Scientist: The design is a 92-residue minibinder, and its target is a halobacterial output domain-containing protein from Haloferax, possibly just one domain of it.

Target sequence: MPESTSQHKVPPQHGVSAAVVRAVADREGVDPTDLNPQLYDAIDPDALDTLLSATSTDARSSVTVVFEYAGYDIVVGSDGTLAVN

Starting design: SEEEEREEKRIKLLKKIVPDFPGSGEATELAQALSERVAEYFKEKKKPITKKELEELLEEVAEEKGASEESAEDVFEIMVIILEPLGLLKED

The predicted pose of the binder on its target:
């Protein structure tokens, strides 16, 4: 199957950090529980989830978090955007 | 300690946050400049910032950038929203 550099909308119920891990695990072809390195080595997943939940809403401002994880460039936004490059 | 390690990770997370105001390049530039100054505050002080201290930093940066009071009010709001969930904002 071709790998794609696709953007996903994060489901509200699972949180952004879980979505990042699943997206990267899918790219690696592994179960999320087998993924190395673990997300918390790159970024505090609870803080990321709380921040993006707190800043999701108003059209006048938005927040984006940009970081490296497992060899990928990760972009997550308060609008629910997730990019794995 | 684990507490110090967690706080250091949250301060590093702050540096990865990119605030944006799609309708105002002035507010966007101000927000990003303030975020940098706030990150420097945490690196030096190693403790949460108060709203008064945040206002003082914002006034300084807004003057440097020639930003309007309207932009400064918008930026203050988003910075509070960013800092509270990180546990980096303290009452005066």
């Amino acid at each position: 199957m071709p790998e794609s550099t696709s953007q996903h909308k994060v489901p509200p119920q699972h949180g952004v950090s879980a979505a990042v891990v699943r997206a990267v695990a899918d790219r690696e072809g592994v179960d999320p529980t087998d993924l190395n390195p673990q997300l918390y080595d790159a970024i505090d997943p609870d803080a990321l989830d709380t921040l993006l939940s707190a800043t999701s809403t108003d059209a006048r401002s938005s927040v984006t978090v940009v970081f490296e994880y497992a060899g990928y460039d990760i972009v997550v936004g308060s609008d629910g955007t997730l990019a794995v490059n | 300690s684990e507490e110090e390690e967690r706080e250091e990770k949250r301060i590093k997370l702050l540096k990865k946050i990119v605030p944006d105001f799609p309708g105002s390049g002035e507010a966007t530039e101000l927000a990003q400049a303030l975020s940098e100054r706030v990150a420097e505050y945490f690196k030096e002080k190693k403790k949460p910032i108060t709203k008064k201290e945040l206002e003082e930093l914002l006034e300084e940066v807004a003057e440097e950038k020639g930003a309007s009071e309207e932009s400064a009010e918008d930026v203050f709001e988003i910075m509070v929203i960013i800092l509270e969930p990180l546990g980096l904002l303290k009452e005066d």

How does the binder sit?

Colleague: Every structure and every shift in binding here is computed, not measured. The binder lays a strand alongside a target strand, with backbone hydrogen bonds from its Lys16, Val18 and Asp20 to target Val66, Thr64 and Ser62. Binder Ile17 rests against target Leu51, and binder Phe21 against target Ser61.

Two binder helices also take part. From the first, Lys9, Arg10 and Leu13 reach target Tyr40, Ile43, Asp44 and Ala47. From the fourth, Ile78, Ile81, Ile82 and Pro85 cover a patch including target Leu51, Ala54 and Val63, while Asp74 forms a salt bridge with target Arg60.

Scientist: What does changing the binder's valine 18 to isoleucine and leucine 86 to isoleucine do to affinity?

Colleague: It raises predicted affinity, so both changes are kept. Ile18 retains the backbone bond to target Thr64, and residue 86 still only grazes target Ala47. Binder Lys9 and Arg10 actually lose their bonds to target Tyr40 and Asp44. The contacts don't explain the gain, and neither change can be credited alone.

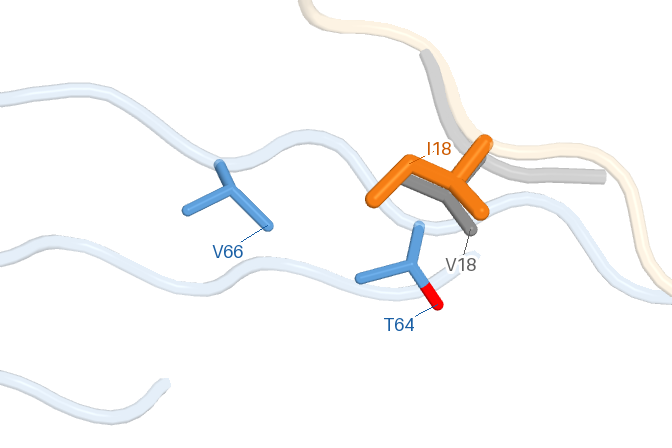
Valine 18 to isoleucine beside target Thr64 and Val66, with the old side chain gray, the new one orange and target residues blue. Each close-up shows one of several predicted models, with close polar atoms joined by dashes; the text follows the consensus of the predictions, so the two can differ.

Scientist: Does the phenylalanine 21 to proline mutant match, exceed or fall short of the best design so far?

Colleague: It falls far short in predicted binding. The phenylalanine, in a loop, lies against target Ser61, whereas proline only brushes target Ser62. Proline probably lacks the ring's reach, and may also constrain the loop.

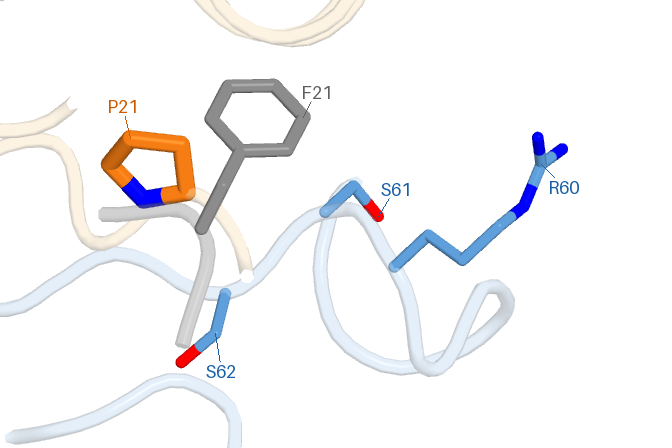
Phenylalanine 21 to proline, with target Arg60, Ser61 and Ser62.

Scientist: Does isoleucine 18 to threonine weaken or strengthen the grip?

Colleague: Neither, the modelled grip is essentially unchanged, and isoleucine stays. Both residues bond to target Thr64 through the backbone, which may be why this strand position accepts a smaller, more polar side chain.

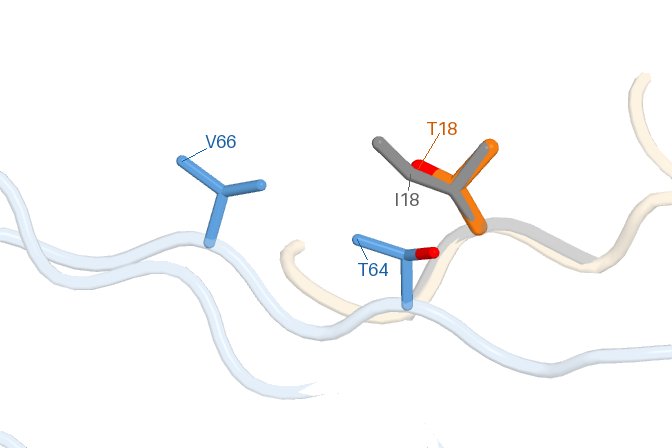
Isoleucine 18 to threonine, with target Thr64 and Val66.

Scientist: Would isoleucine 82 to methionine make binding weaker or stronger?

Colleague: Weaker, by prediction. From the fourth helix, isoleucine touches target Leu51 and Val63, and methionine keeps only Val63. Both are hydrophobic, so the compact, branched shape seems to suit this spot better than a long, flexible one.

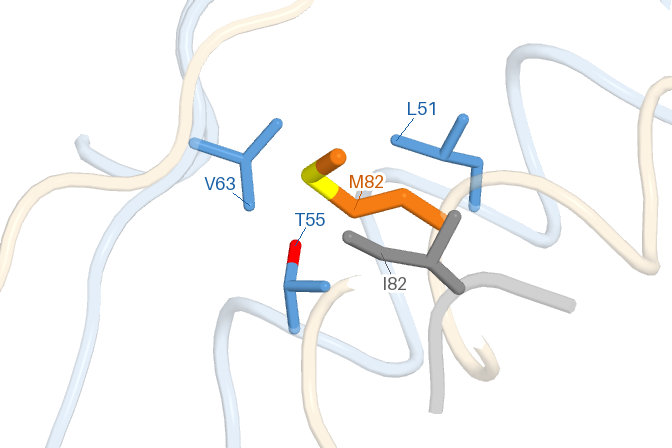
Isoleucine 82 to methionine, with target Leu51, Thr55 and Val63.

Scientist: Do isoleucine 17 to arginine and isoleucine 18 to leucine together make the association less stable?

Colleague: Yes, it is predicted to be far less stable, and the mutant cannot be placed reliably on the target. Arginine may be bringing charge to the oily surface where Ile17 meets target Leu51, and leucine favors strands less than isoleucine does. Their effects can't be separated.

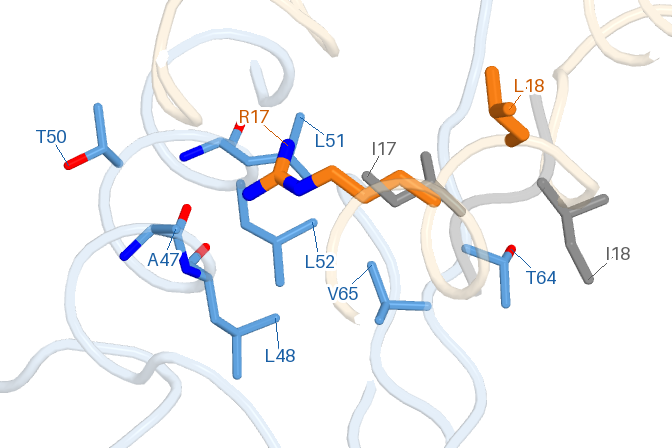
Isoleucine 17 to arginine and isoleucine 18 to leucine, overlaid on the earlier design's pose near target Leu51, Thr64 and Val65.

Scientist: How does lysine 16 to alanine affect affinity?

Colleague: Computed affinity rises, and alanine is carried forward. At the end of the first helix, it gives up lysine's contact with target Phe67 but keeps the backbone bond to target Val66. Binder Lys9 also regains its bond to target Tyr40. The backbone pairing appears to matter more here than a long side chain.

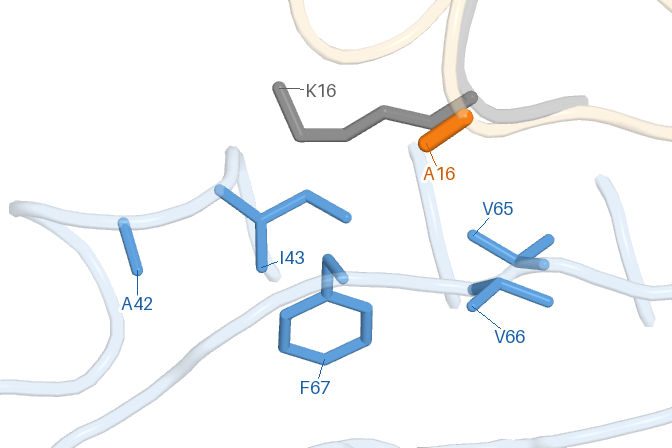
Lysine 16 to alanine, with target Ile43, Val66 and Phe67.

Scientist: With isoleucine 81 to lysine, does binding equal, surpass or trail the best design so far?

Colleague: It is predicted to surpass it, so lysine is kept. This fourth-helix residue still leans on target Ala54 but leaves target Thr55. A positive charge may suit the neighborhood of target Asp58, although no salt bridge appears in this mutant.

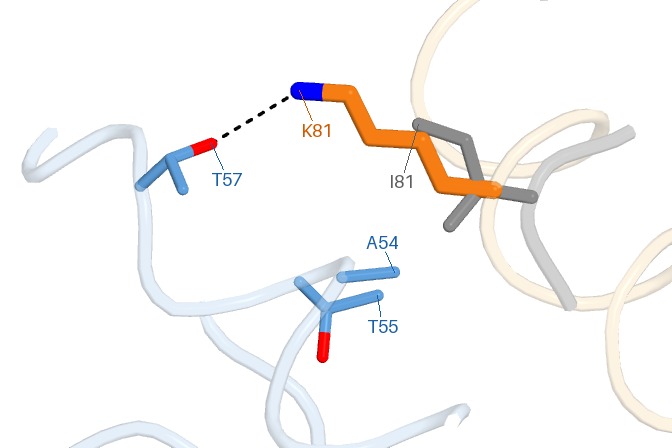
Isoleucine 81 to lysine, with target Ala54, Thr55 and Thr57.

Scientist: Does lysine 9 to arginine loosen or tighten the hold?

Colleague: Neither, the predicted hold is about the same, and lysine stays. In this comparison both side chains only skim target Tyr40 from the first helix. Swapping one positive residue for another at so light a contact plausibly matters little.

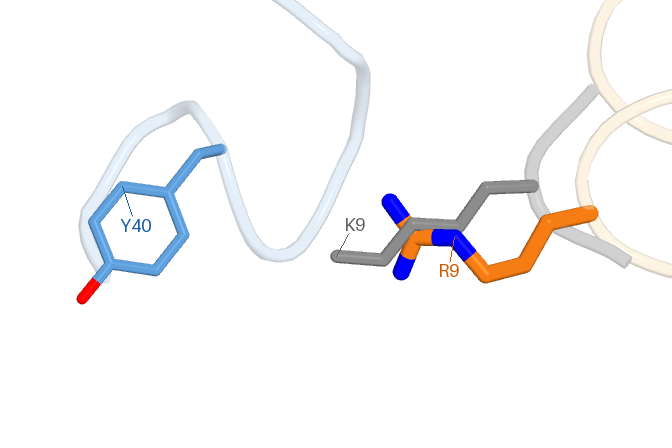
Lysine 9 to arginine, with target Tyr40.

Scientist: Would a mutant with lysine 81 to serine and proline 85 to threonine bind more weakly or more strongly?

Colleague: More weakly, the prediction says. Serine loses target Ala54 and scarcely reaches target Thr55, while threonine preserves proline's contacts with target Thr50 and Leu51. Binder Ile82 also comes off target Val63. The fourth helix may sit less snugly, but either change could be responsible.

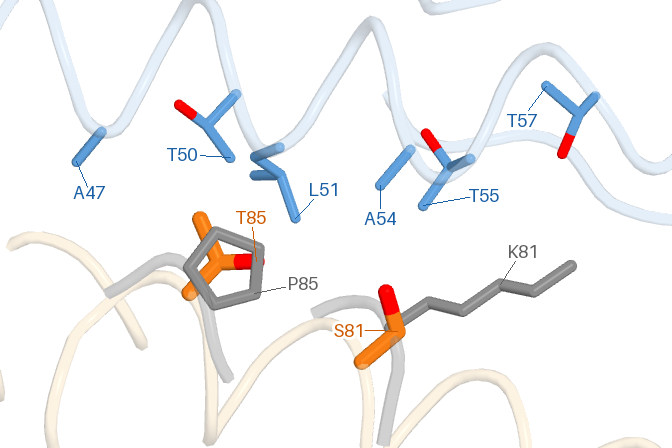
Lysine 81 to serine and proline 85 to threonine, with target Thr50, Leu51, Ala54 and Thr55.

Scientist: Does phenylalanine 21 to arginine destabilize the complex?

Colleague: Yes, the modelled complex is much less stable. The ring's contact with target Ser61 disappears. Arginine bonds to the backbone of target Arg60, but brings its positive charge close to that residue's own. Lost packing and repulsion probably both contribute.

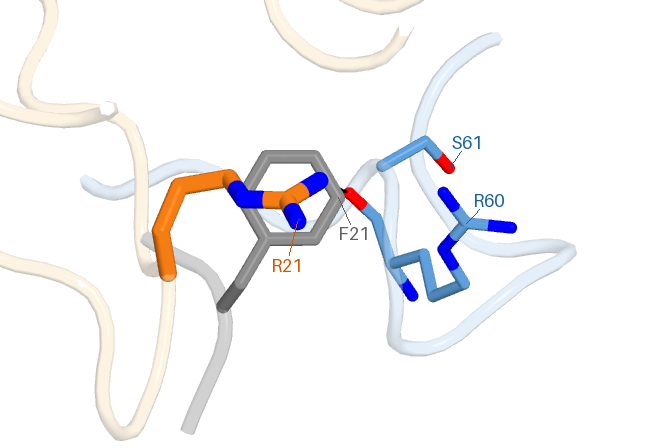
Phenylalanine 21 to arginine, with target Arg60 and Ser61.

Scientist: What happens to affinity with phenylalanine 21 to methionine?

Colleague: Predicted affinity drops sharply. Methionine makes only glancing contact with target Arg60 and Ser61, and new contacts from neighboring binder residues don't compensate. Being hydrophobic is apparently not enough, which points to the flat ring itself.

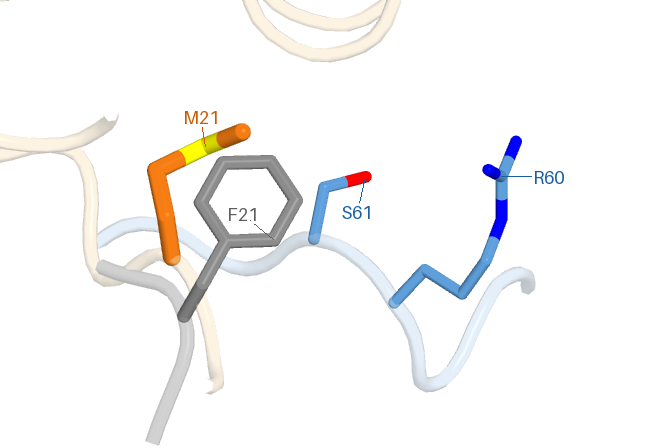
Phenylalanine 21 to methionine, with target Arg60 and Ser61.

Scientist: Does the isoleucine 82 to tyrosine mutant bind as well as the best design so far, better or worse?

Colleague: Far worse, as computed. Yet tyrosine keeps target Leu51 and Val63, adds target Thr55, and bonds to the backbone of target Ser62. These contacts don't account for the loss. Perhaps the bulky ring strains a site that fits isoleucine.

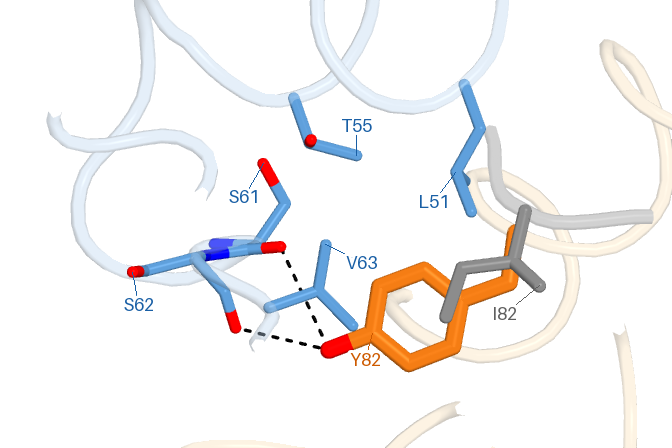
Isoleucine 82 to tyrosine, with target Leu51, Thr55, Ser62 and Val63.

Scientist: Is the grip weaker or stronger with isoleucine 78 to glutamine?

Colleague: Neither, the expected grip holds steady, and isoleucine remains. Glutamine maintains this fourth-helix contact with target Val63 and adds a hydrogen bond to the backbone of target Ser62. That bond may only repay the cost of taking a polar group out of water.

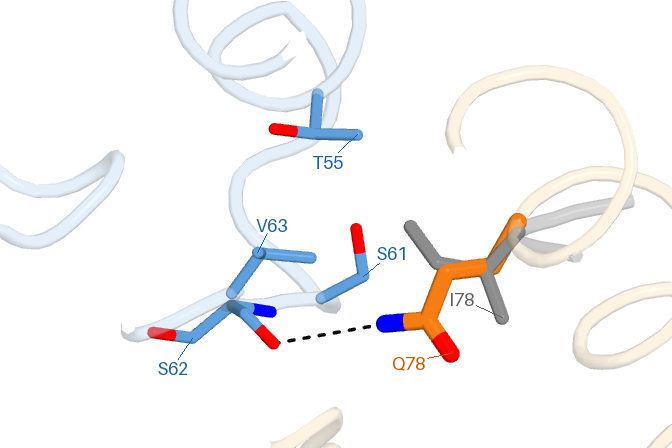
Isoleucine 78 to glutamine, with target Ser61, Ser62 and Val63.

Scientist: Would alanine 16 to proline give a weaker or a stronger binder?

Colleague: A far weaker one is predicted, with no dependable bound arrangement. Alanine pairs with target Val66 through its backbone. Proline has no backbone amide hydrogen and restricts the chain's shape, so it probably disrupts that pairing.

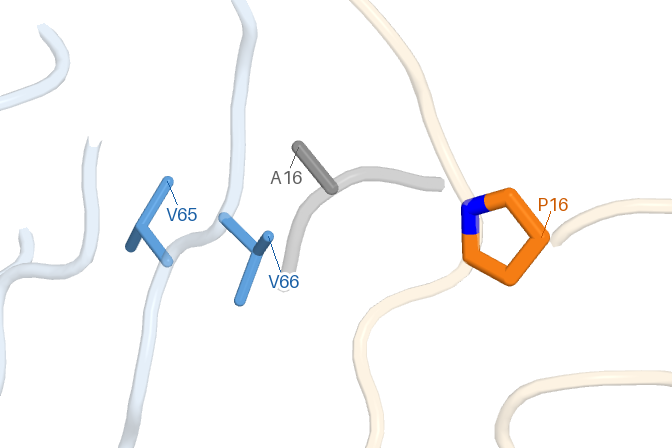
Alanine 16 to proline, overlaid on the earlier design's pose beside target Val65 and Val66.

Scientist: Does phenylalanine 21 to glutamate make the association less stable?

Colleague: Yes, its computed stability falls a long way. Glutamate might seem a partner for target Arg60, but it merely brushes that residue and target Ala59 and Ser62, and the Ser61 contact is gone. Neither charge seems able to stand in for the ring.

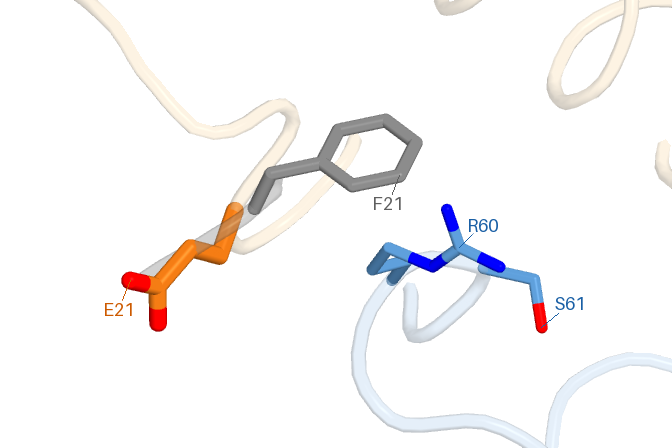
Phenylalanine 21 to glutamate, with target Arg60 and Ser61.

Scientist: What does lysine 81 to glutamate do to affinity?

Colleague: It lowers predicted affinity. The contact with target Ala54 is lost, and the new negative charge lies near target Asp58. Repulsion is a likely cause, consistent with the earlier gain from lysine here.

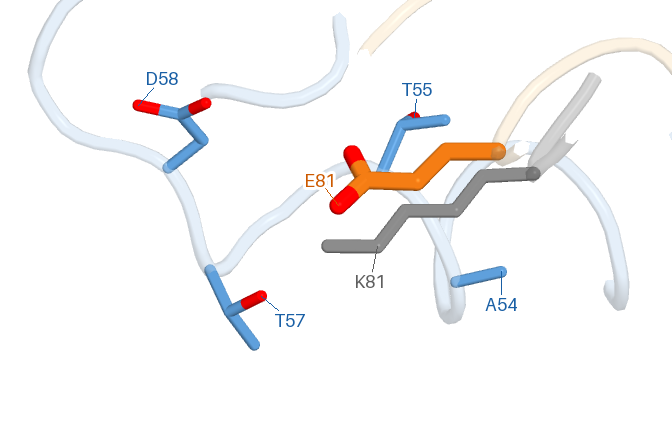
Lysine 81 to glutamate, with target Ala54, Thr55 and Asp58.

Scientist: Do proline 22 to threonine and isoleucine 82 to leucine leave binding level with, above or below the best design so far?

Colleague: Far below it in the prediction. Threonine gives the loop a backbone bond to target Arg60, which proline hardly reaches. Leucine keeps target Val63 but loses target Leu51, and binder Ile17 loses Leu51 too. That fits a preference for isoleucine at 82, though removing the loop's proline could also be costly.

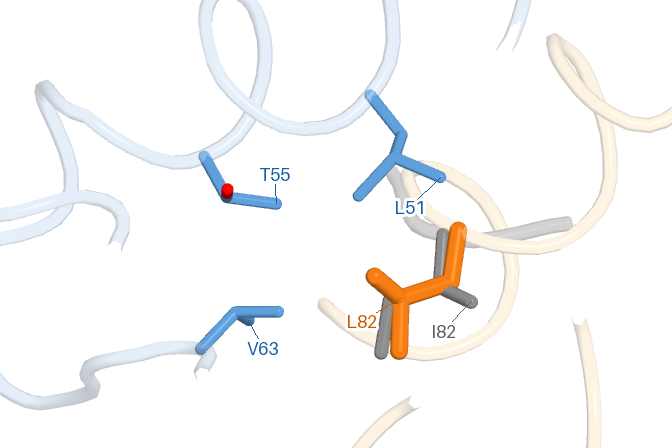
Isoleucine 82 to leucine, with target Leu51, Thr55 and Val63.

Scientist: Do alanine 16 to tryptophan and proline 22 to aspartate strengthen or weaken the hold?

Colleague: They greatly weaken the modelled hold. Tryptophan keeps the backbone bond and spreads over target Ile43, Val66 and Phe67, while aspartate only grazes target Arg60. The contacts offer no clear explanation. Bulk at 16, a looser loop at 22, or both could be involved.

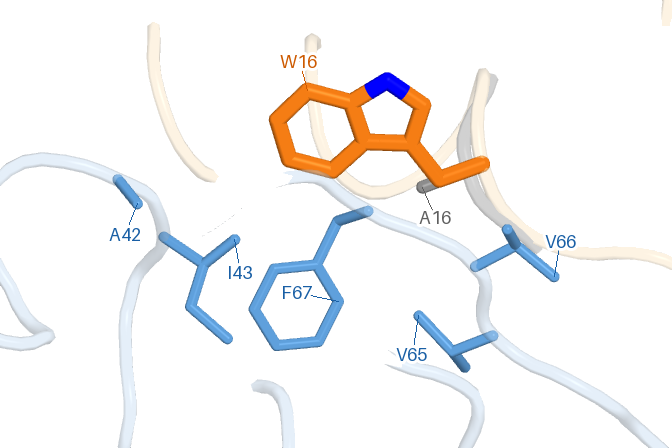
Alanine 16 to tryptophan, with target Ile43, Val66 and Phe67.

Scientist: Would the proline 19 to valine mutant bind less or more tightly than the best design so far?

Colleague: More tightly, by prediction, and valine is kept. Either residue makes only faint contact with target Ser62 and Val63. Elsewhere, binder Phe21 settles against target Arg60, binder Glu70 forms a salt bridge with it, and binder Ile78 reaches target Asp58, although binder Ile82 loses target Leu51. Valine suits a strand much better than proline, so the benefit may come through the backbone's shape.

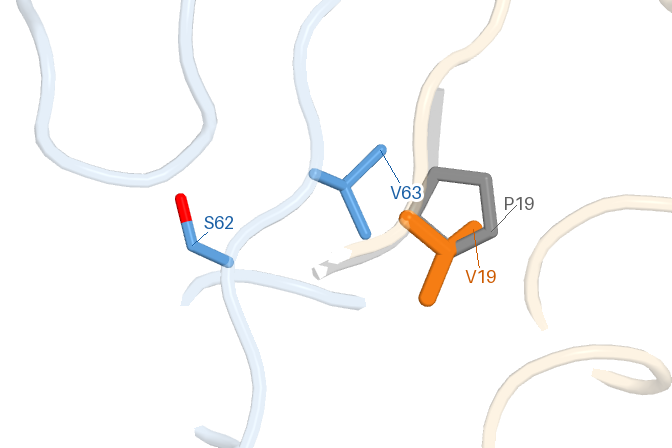
Proline 19 to valine, with target Ser62 and Val63.

Scientist: Which design is best overall?

Colleague: The one combining lysine 16 to alanine, valine 18 to isoleucine, proline 19 to valine, isoleucine 81 to lysine and leucine 86 to isoleucine. It is predicted to bind far better than the start, with a confidently modelled interface.

Final design: SEEEEREEKRIKLLKAIIVDFPGSGEATELAQALSERVAEYFKEKKKPITKKELEELLEEVAEEKGASEESAEDVFEIMVKILEPIGLLKED

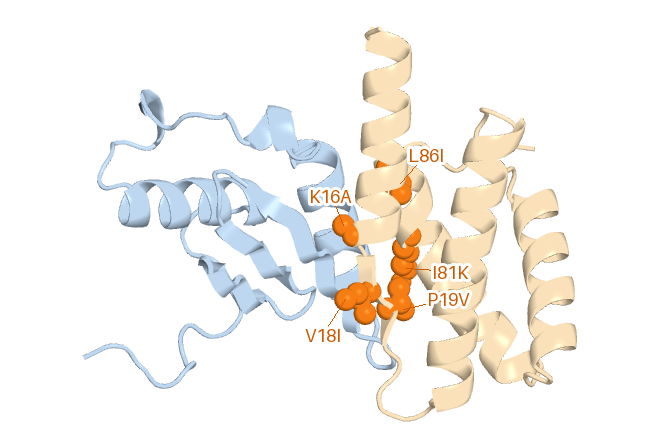
The whole final complex, with the target pale blue, the binder pale orange and side chains that differ from the start as orange spheres.

Scientist: What does this target want from a binder?

Colleague: The predictions favor backbone pairing from binder positions 16, 18 and 20 to target Val66, Thr64 and Ser62. That goes with a small alanine at 16, isoleucine or threonine at 18, and a strand-friendly valine at 19. Hydrophobic Ile17 covers target Leu51 and Val65, though no mutant isolates its role.

They favor phenylalanine's ring at binder 21, against target Arg60 and Ser61, and compact, branched isoleucine at binder 82, against target Val63. Binder 81 does best with positive lysine, while 78 accepts isoleucine or glutamine. Binder Glu70 and Asp74 supply negative partners for target Arg60, and binder Leu13 and Pro85 add nonpolar contact from the helices.

They argue against proline at binder 16 or 19, replacing Phe21, methionine or tyrosine at 82, and negative charge at 81. Paired changes that remove Ile17, Pro22 or Pro85 also fare poorly. Extra contacts alone are an unreliable guide, since several mutants gain them while losing predicted affinity.